# Redesigning a nanobody against a Trichostrongylidae metallo-beta-lactamase domain protein

The target was metallo-beta-lactamase domain-containing protein 1 from Trichostrongylidae.

Target sequence: IILYYIILYYIILHYTVGTISIDVPLKGSANQTNDGRYNFVATITLIQDGGKNILVDTGLGTDINGRMQLMNALEKHDLVPPNVDVVVTTHGHPDHAGGVHDFPDAVHYQGWYIHHHTTFNLSSLFEGDRHPLTENVHLMRSAGHSSDDVAVVVNDEKTMGTVIVAGDTFMRREDLDYPMMWKPLSANETEQARSRRNLICEAAWIIPGHGSPFQVTRQMRVQFRC

Starting nanobody, numbered sequentially: QVQLVETGGGLVQPGGSLRLSCAASGFTFSSHVAGWARQVPGKGLEWVSYINIDGSTDYQDSVKGRFTISRDNAKSTVYLQMNSLKPEDTAVYYCATLRVLPLGHPGLLSWGQGTQVTVSS

Co-folded model of the target and the binder:
Amino acid sequence: IILYYIILYYIILHYTVGTISIDVPLKGSANQTNDGRYNFVATITLIQDGGKNILVDTGLGTDINGRMQLMNALEKHDLVPPNVDVVVTTHGHPDHAGGVHDFPDAVHYQGWYIHHHTTFNLSSLFEGDRHPLTENVHLMRSAGHSSDDVAVVVNDEKTMGTVIVAGDTFMRREDLDYPMMWKPLSANETEQARSRRNLICEAAWIIPGHGSPFQVTRQMRVQFRC
Amino acid sequence: QVQLVETGGGLVQPGGSLRLSCAASGFTFSSHVAGWARQVPGKGLEWVSYINIDGSTDYQDSVKGRFTISRDNAKSTVYLQMNSLKPEDTAVYYCATLRVLPLGHPGLLSWGQGTQVTVSS
């Protein structure tokens, strides 16, 4: 009887620990102001898997309101900055990498670098296409918008399927329809086109860098020749 | 105030030609990608062509060889020369611009009000 309860307790514990959570504390946007200037807000994504807290992008360092929204979202998950275990920076543009200083004790991933404080290592992205973070979360090479962009792949097969946090490999849903929204901004159009195809062919959902999450449809997979 | 004004639309027979113009004001046109999209009845909004700040161009497959985009930065104007027009080219044509920002920041499209092109016998 006692052994049966111990076994059941371990089964229940494993079910509760294995829950994946994906939240978007800051939904990215891009808007032109009335005076012809531009406001940009990069997407920030919080992923929880197996007791690990993973933050993807950190916003713009001078965006006071965005930083407040991020801190409020962490608090809603009963988190403070020291509780973030991993920070992934999809690429080094100021609006994606600007808040890394708020998470000095996290393990930071950018390009194929891993660092904690001032200690650096290489991830598997140095010579390959993927690097594991947790049981259900891995990094994927997604270069082209910049030289070393990284996407975050979340396998949530019980609810959403595969969710990919794309950074600016996909800026927003509309850039699928309007090449002028991404090609002129690309560091390497051919490489980014390959990365975009790879993400679309694998994802059920894309979380873009400057827009709302969108579902990958069968028509999109045909468009990208998956 | 940013403003884009399209002209040159109209009714034309199949096989005919039209030249669309888009005059830009309220911003430095030469620092912007300029392009055209069209609202085709029953198909929604689709891109047609764009011209980069360095003069390089791109076209949707359905218009390659028939349409030519060009720009005149001194006049702050982008043009679309449409030849060998087909009934399926019937649409409202919108001019669009996108500022090229340093470091590859995402641009935002500014849109004109549109000009109707009708290809019909």
């Amino acid at each position: 009887i006692i052994l049966y309860y111990i076994i059941l307790y371990y089964i229940i514990l494993h079910y509760t620990v294995g829950t994946i959570s994906i939240d978007v504390p800051l939904k990215g946007s891009a808007n032109q102001t009335n005076d012809g200037r531009y406001n940009f807000v990069a997407t920030i994504t919080l992923i929880q898997d197996g007791g690990k807290n993973i933050l993807v992008d950190t916003g713009l360092g001078t965006d006071i309101n965005g930083r407040m929204q991020l801190m409020n979202a962490l608090e809603k998950h009963d988190l403070v900055p020291p509780n973030v275990d991993v920070v992934v920076t999809t690429h080094g543009h100021p609006d994606h990498a600007g808040g890394v200083h708020d998470f000095p004790d996290a393990v930071h991933y950018q390009g194929w670098y891993i660092h904690h404080h001032t200690t650096f290592n290489l991830s598997s992205l140095f010579e390959g296409d993927r690097h594991p973070l947790t049981e259900n979360v891995h990094l994927m090479r997604s270069a082209g918008h910049s030289s070393d962009d990284v996407a975050v792949v979340v396998n949530d097969e019980k609810t959403m399927g595969t969710v990919i946090v794309a950074g600016d490999t996909f800026m927003r849903r509309e850039d699928l329809d309007y090449p002028m929204m991404w090609k002129p901004l690309s560091a390497n159009e051919t490489e980014q086109a390959r990365s975009r195809r790879n993400l679309i062919c694998e994802a059920a959902w894309i979380i873009p860098g400057h827009g709302s999450p969108f579902q990958v449809t069968r028509q999109m997979r045909v468009q990208f020749r998956c | 105030q940013v403003q884009l004004v399209e002209t040159g639309g109209g009714l034309v027979q199949p096989g005919g030609s039209l030249r669309l113009s888009c005059a830009a004001s309220g911003f430095t046109f030469s620092s912007h990608v300029a392009g055209w999209a069209r609202q085709v009845p029953g198909k929604g909004l689709e891109w047609v062509s764009y011209i980069n700040i360095d003069g390089s161009t791109d076209y949707q497959d359905s218009v390659k060889g028939r349409f030519t985009i060009s720009r005149d930065n001194a006049k702050s104007t982008v043009y679309l020369q449409m030849n060998s027009l087909k009934p399926e080219d019937t649409a409202v044509y919108y001019c669009a611009t996108l500022r090229v920002l340093p470091l590859g920041h995402p641009g935002l499209l500014s849109w004109g009000q549109g000009t109707q092109v009708t290809v019909s016998s």

All structures and binding outcomes here were computed rather than measured.

## Round 1: Leu101Pro

With Leu101Pro, the binder was expected to bind less tightly. The CDR3 leucine had rested against the target's Phe40, and the variant could not be placed reliably. Losing that hydrophobic contact, or stiffening the loop, may have been responsible.

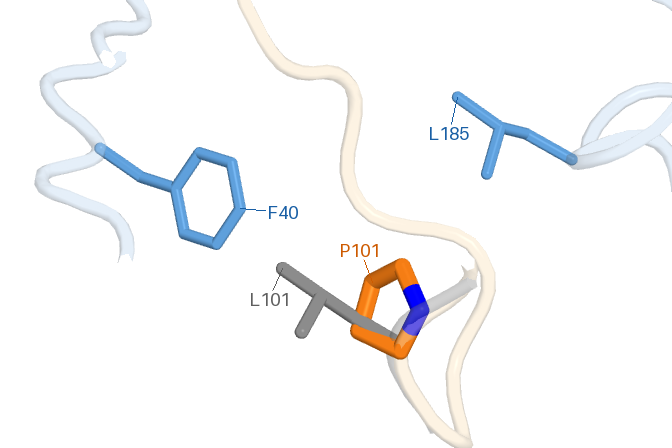
Leu101Pro near target Phe40 and Leu185, with the old side chain gray, the new one orange and target residues blue. Only one of the repeated predictions is pictured each time, with dashes for its possible hydrogen bonds; the text goes by what most predictions agree on, which may be fewer bonds.

## Round 2: Gly35Leu, Tyr50Ile and Leu103Ile

Relative to the current lead, Gly35Leu, Tyr50Ile and Leu103Ile weakened the predicted interaction. Gly35 had grazed target Met180, Tyr50 had covered target Pro179, Met180 and Pro184, and Leu103 had met target His93 and Pro94. The variant's placement was uncertain, and no single change could be blamed.

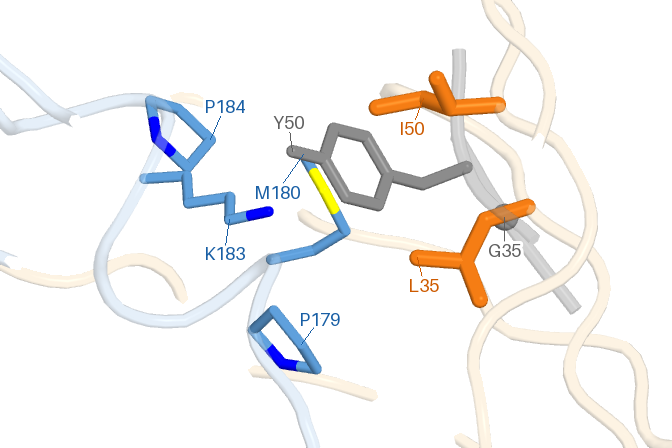
Tyr50Ile and Gly35Leu near target Pro179, Met180, Lys183 and Pro184.

## Round 3: Gly107Met

Given Gly107Met, the variant was expected to fall short of the current lead. This CDR3 glycine had made a backbone hydrogen bond to target Arg172. No dependable binding mode emerged with methionine, perhaps because a long side chain did not fit there.

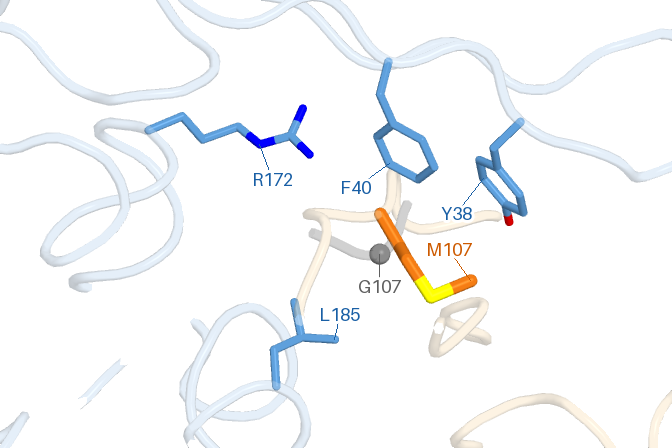
Gly107Met near target Tyr38, Phe40, Arg172 and Leu185.

## Round 4: Ile53Thr, His105Ser and Leu108Gln

Swapped into the current lead, Ile53Thr, His105Ser and Leu108Gln boosted predicted binding, and all were carried forward. In CDR3, His105 had leaned on target Asp95, whereas the smaller serine settled against target Phe40 and His210. Leu108 had lain against target Ala30, Asn31 and Tyr38, which glutamine only brushed. Position 53 in CDR2 made no consistent contact either way. The loop may have seated better, but no change was tested alone.

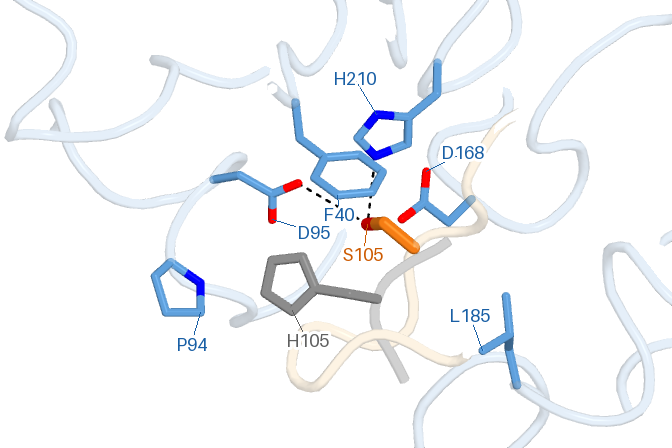
His105Ser near target Phe40, Pro94, Asp95 and His210.

## Round 5: Val33Ala

With Val33Ala installed, the nanobody was predicted to be a far inferior binder. The CDR1 valine had nestled against target Met180 and Pro184. Alanine was probably too short to fill that hydrophobic space, and the complex became uncertain.

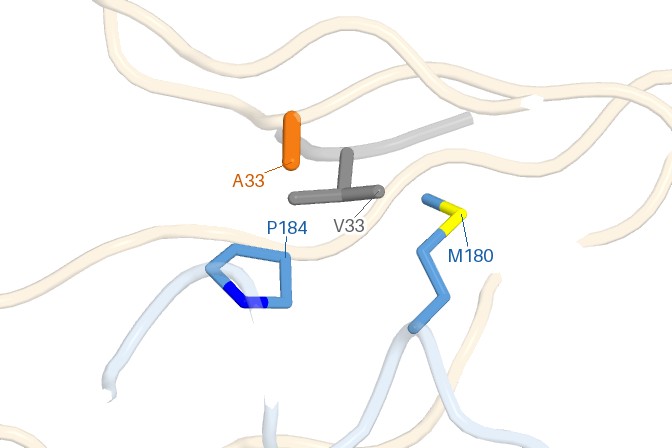
Val33Ala beside target Met180 and Pro184.

## Round 6: Gly107Leu

Gly107Leu was a probable impairment, and a large one. In the current lead, the glycine skimmed target Ala30, Tyr38, Arg172 and Met181. Leucine, like methionine, left no trustworthy arrangement, again suggesting little room for bulk.

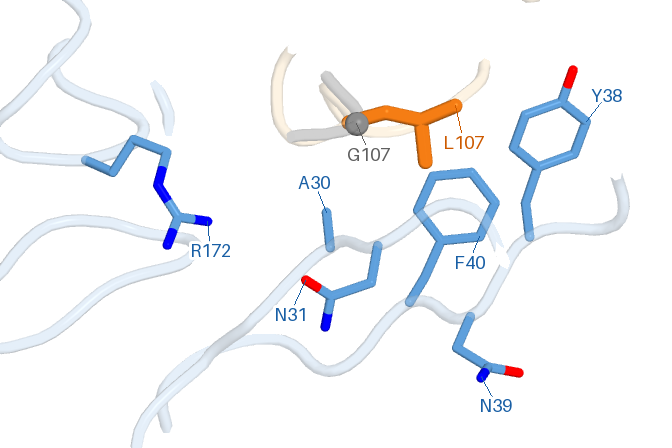
Gly107Leu near target Ala30, Tyr38, Phe40 and Arg172.

## Round 7: Val33Leu

With Val33Leu, the binder was expected to bind much less tightly. Leucine offered target Met180 and Pro184 the same hydrophobic chemistry as valine, yet the variant could not be positioned with confidence. Since both smaller and larger residues had failed, shape seemed to matter.

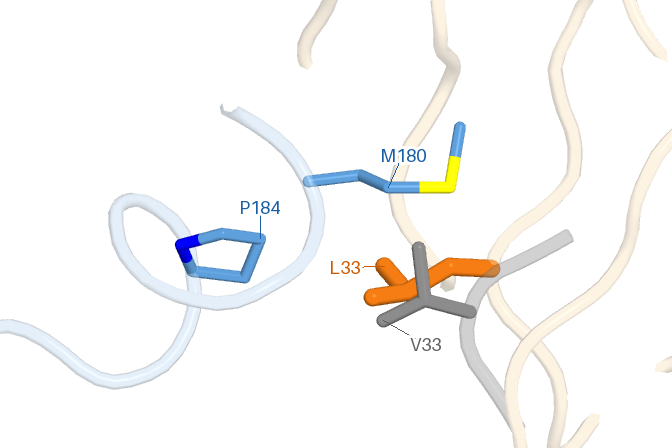
Val33Leu beside target Met180 and Pro184.

## Round 8: Arg99His

Relative to the current lead, Arg99His made the predicted interaction weaker. Like the arginine, this CDR3 histidine lay against target Tyr38, and it added a backbone hydrogen bond to that residue. The binder's Val100 also reached target Leu185. These extra contacts did not explain the decline.

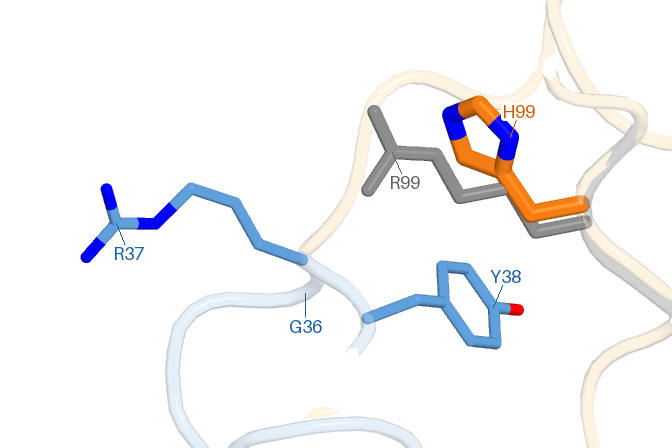
Arg99His near target Gly36, Arg37 and Tyr38.

## Round 9: Thr97Ser, Leu103Phe and Gly107Ser

Given Thr97Ser, Leu103Phe and Gly107Ser, the variant was expected to roughly equal the current lead, which stayed in place. Position 97 still only grazed target Met180. Phe103 kept the backbone hydrogen bond to target His93 but rested on that residue instead of Pro94. Ser107 hydrogen-bonded to the backbone of target Ala30. A small polar residue thus seemed to fit at 107, though gains and losses may have cancelled.

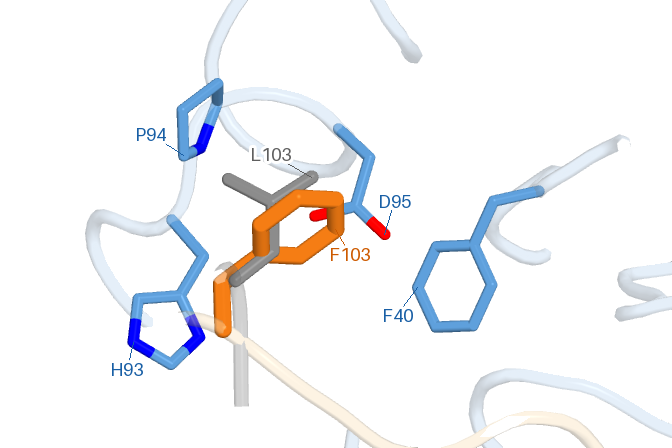
Leu103Phe near target Phe40, His93, Pro94 and Asp95.

## Round 10: Tyr50Trp

Swapped into the current lead, Tyr50Trp severely impaired predicted binding. The CDR2 tyrosine had spread across target Pro179, Met180, Lys183 and Pro184, where prolines offer a good surface for an aromatic ring. Tryptophan gave no reliable complex, possibly because its larger ring system spoiled a close fit.

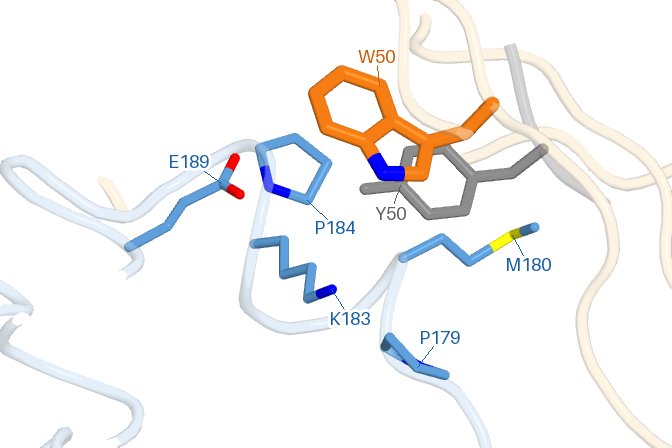
Tyr50Trp near target Pro179, Met180, Lys183 and Pro184.

## Round 11: Arg99Ser, Leu101Phe and Pro106Ile

With Arg99Ser, Leu101Phe and Pro106Ile installed, the nanobody was predicted to be an inferior binder. Arg99 had contacted target Tyr38, Leu101 target Phe40, and Pro106 target Met171 and Leu185. With all these CDR3 footholds altered, the binding mode became unclear and the cause could not be isolated.

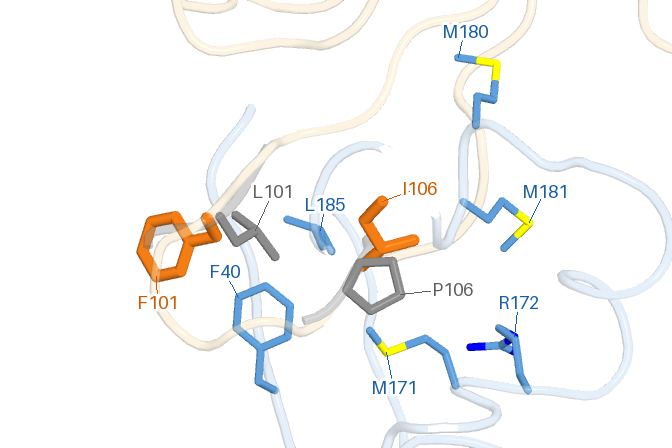
Pro106Ile and Leu101Phe near target Phe40, Met171, Met181 and Leu185.

## Round 12: His32Tyr, Ala96Leu and Leu98Ile

His32Tyr, Ala96Leu and Leu98Ile were together a probable improvement, and the variant became the current lead. Ala96 had only skimmed target Met180, while leucine pressed against it. Ile98 preserved the contacts with target Met180 and Met181. In CDR1, Tyr32 brushed target Gln32, where histidine had made no lasting contact. Fuller hydrophobic cover of the methionines was a plausible reason, though the changes were never separated.

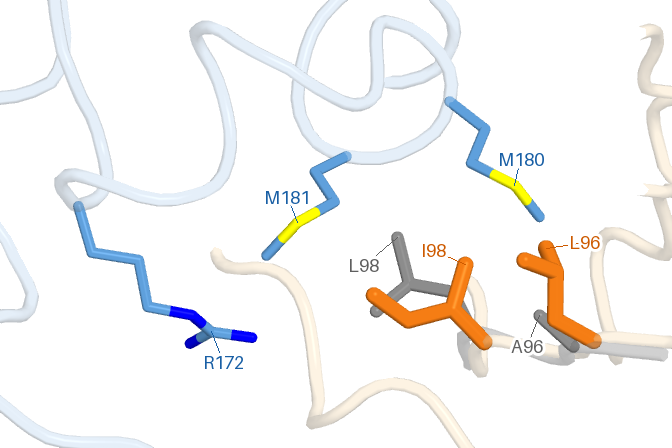
Leu98Ile and Ala96Leu near target Arg172, Met180 and Met181.

## Round 13: Val33Asp

With Val33Asp, the binder was expected to bind far less tightly. Valine's partners, target Met180 and Pro184, offered nothing to compensate a buried charge, which may explain why no convincing complex emerged.

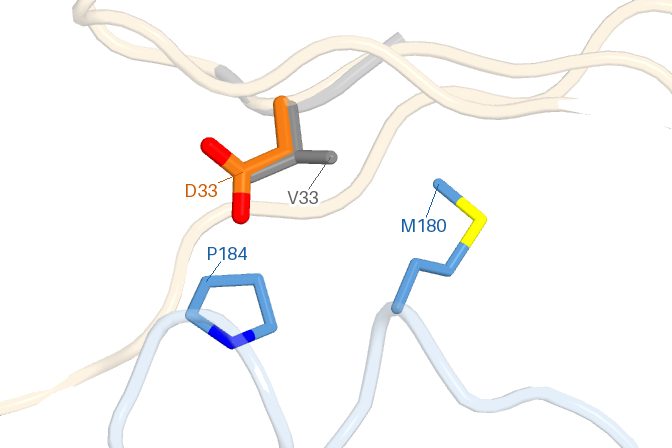
Val33Asp laid onto the earlier design's pose, beside target Met180 and Pro184.

## Round 14: Ile98Lys, Leu101Gly and Leu103Phe

Relative to the current lead, Ile98Lys, Leu101Gly and Leu103Phe made the predicted interaction much weaker, with no clear placement. Ile98 had contacted target Met180 and Met181, Leu101 target Tyr38 and Phe40, and Leu103 target His93 and Pro94. Since Phe103 had appeared in round 9 without net harm, the likelier causes were a charge beside the methionines or the lost side chain at 101.

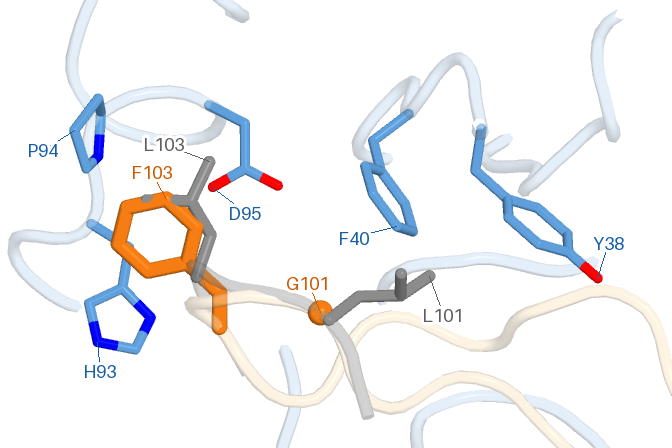
Leu103Phe and Leu101Gly laid onto the earlier design's pose, near target Tyr38, Phe40, His93 and Pro94.

## Round 15: Arg99Trp

Given Arg99Trp, the variant was expected to surpass the current lead, and the change was kept. Arginine had lain against target Tyr38, while tryptophan reached both Tyr38 and Phe40. The binder's Leu101 meanwhile let go of target Tyr38. A broad ring system probably suited this aromatic patch better than arginine or the smaller histidine.

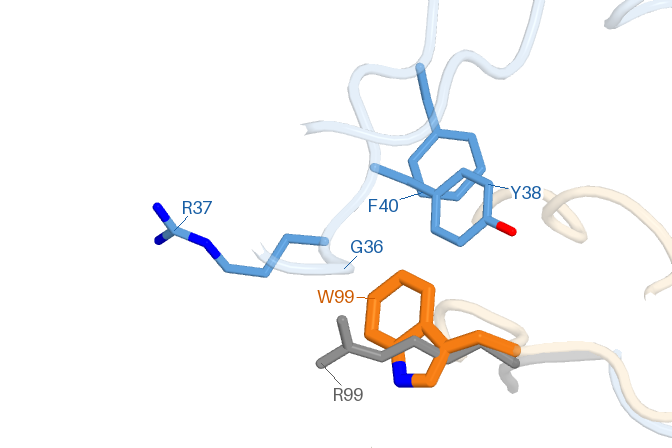
Arg99Trp near target Gly36, Arg37, Tyr38 and Phe40.

## Round 16: Leu101Pro

Swapped into the current lead, Leu101Pro boosted predicted binding and was kept. Proline gave up leucine's contact with target Phe40 and only grazed target Leu185, but the interface shifted around it. The binder's Val100 gained target Pro184, and Ser105 hydrogen-bonded to target Arg172. Val33 lost target Pro184, Ile98 lost target Met180, and Leu103 lost its backbone hydrogen bond to target His93.

The same change had lowered predicted binding in round 1. Ser105 and Trp99 had arrived since, perhaps making the leucine dispensable and letting proline usefully reshape the loop.

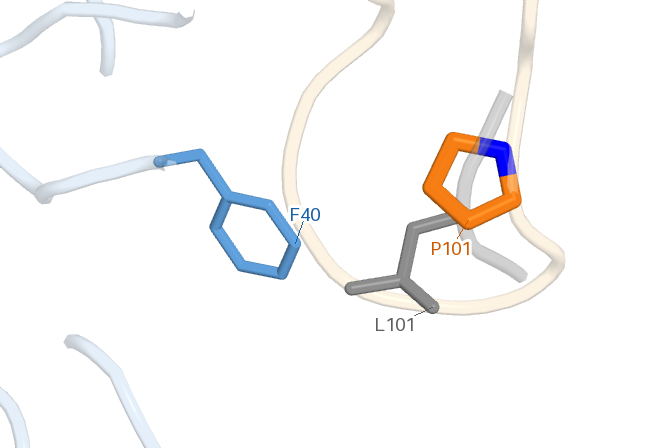
Leu101Pro beside target Phe40.

## The final design

The best design overall combined His32Tyr, Ile53Thr, Ala96Leu, Leu98Ile, Arg99Trp, Leu101Pro, His105Ser and Leu108Gln. It was predicted to bind far better than the starting nanobody, with a confidently modelled interface.

Final sequence: QVQLVETGGGLVQPGGSLRLSCAASGFTFSSYVAGWARQVPGKGLEWVSYINTDGSTDYQDSVKGRFTISRDNAKSTVYLQMNSLKPEDTAVYYCLTIWVPPLGSPGQLSWGQGTQVTVSS

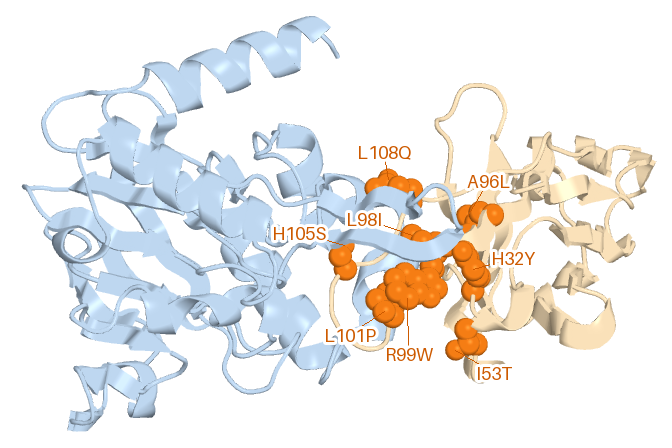
The whole final complex, with the target pale blue, the binder pale orange and side chains that differ from the start as orange spheres.

## What this target wants

The predictions favored close hydrophobic cover of the target's largely helical stretch from Tyr178 to Leu185. The binder supplied it through Val33, Tyr50, Leu96, Ile98, Val100 and Leu109, plus framework Trp47 and Trp111, while its Asp58 formed a salt bridge with target Lys183. Valine at 33 and tyrosine at 50 outperformed every replacement tried.

Elsewhere in CDR3, they favored a large aromatic at 99 against target Tyr38. Leu103 met target His93 and Pro94, and Pro106 met target Met171 and Met181. Ser105 and the backbone at 106 and 107 hydrogen-bonded to target Arg172, and Gln108 to the backbone of target Ala30.

The predictions argued against bulk at binder position 107, a larger ring at 50, and a change of size or charge at 33. Proline at 101 was favored only after other parts of the binder had changed.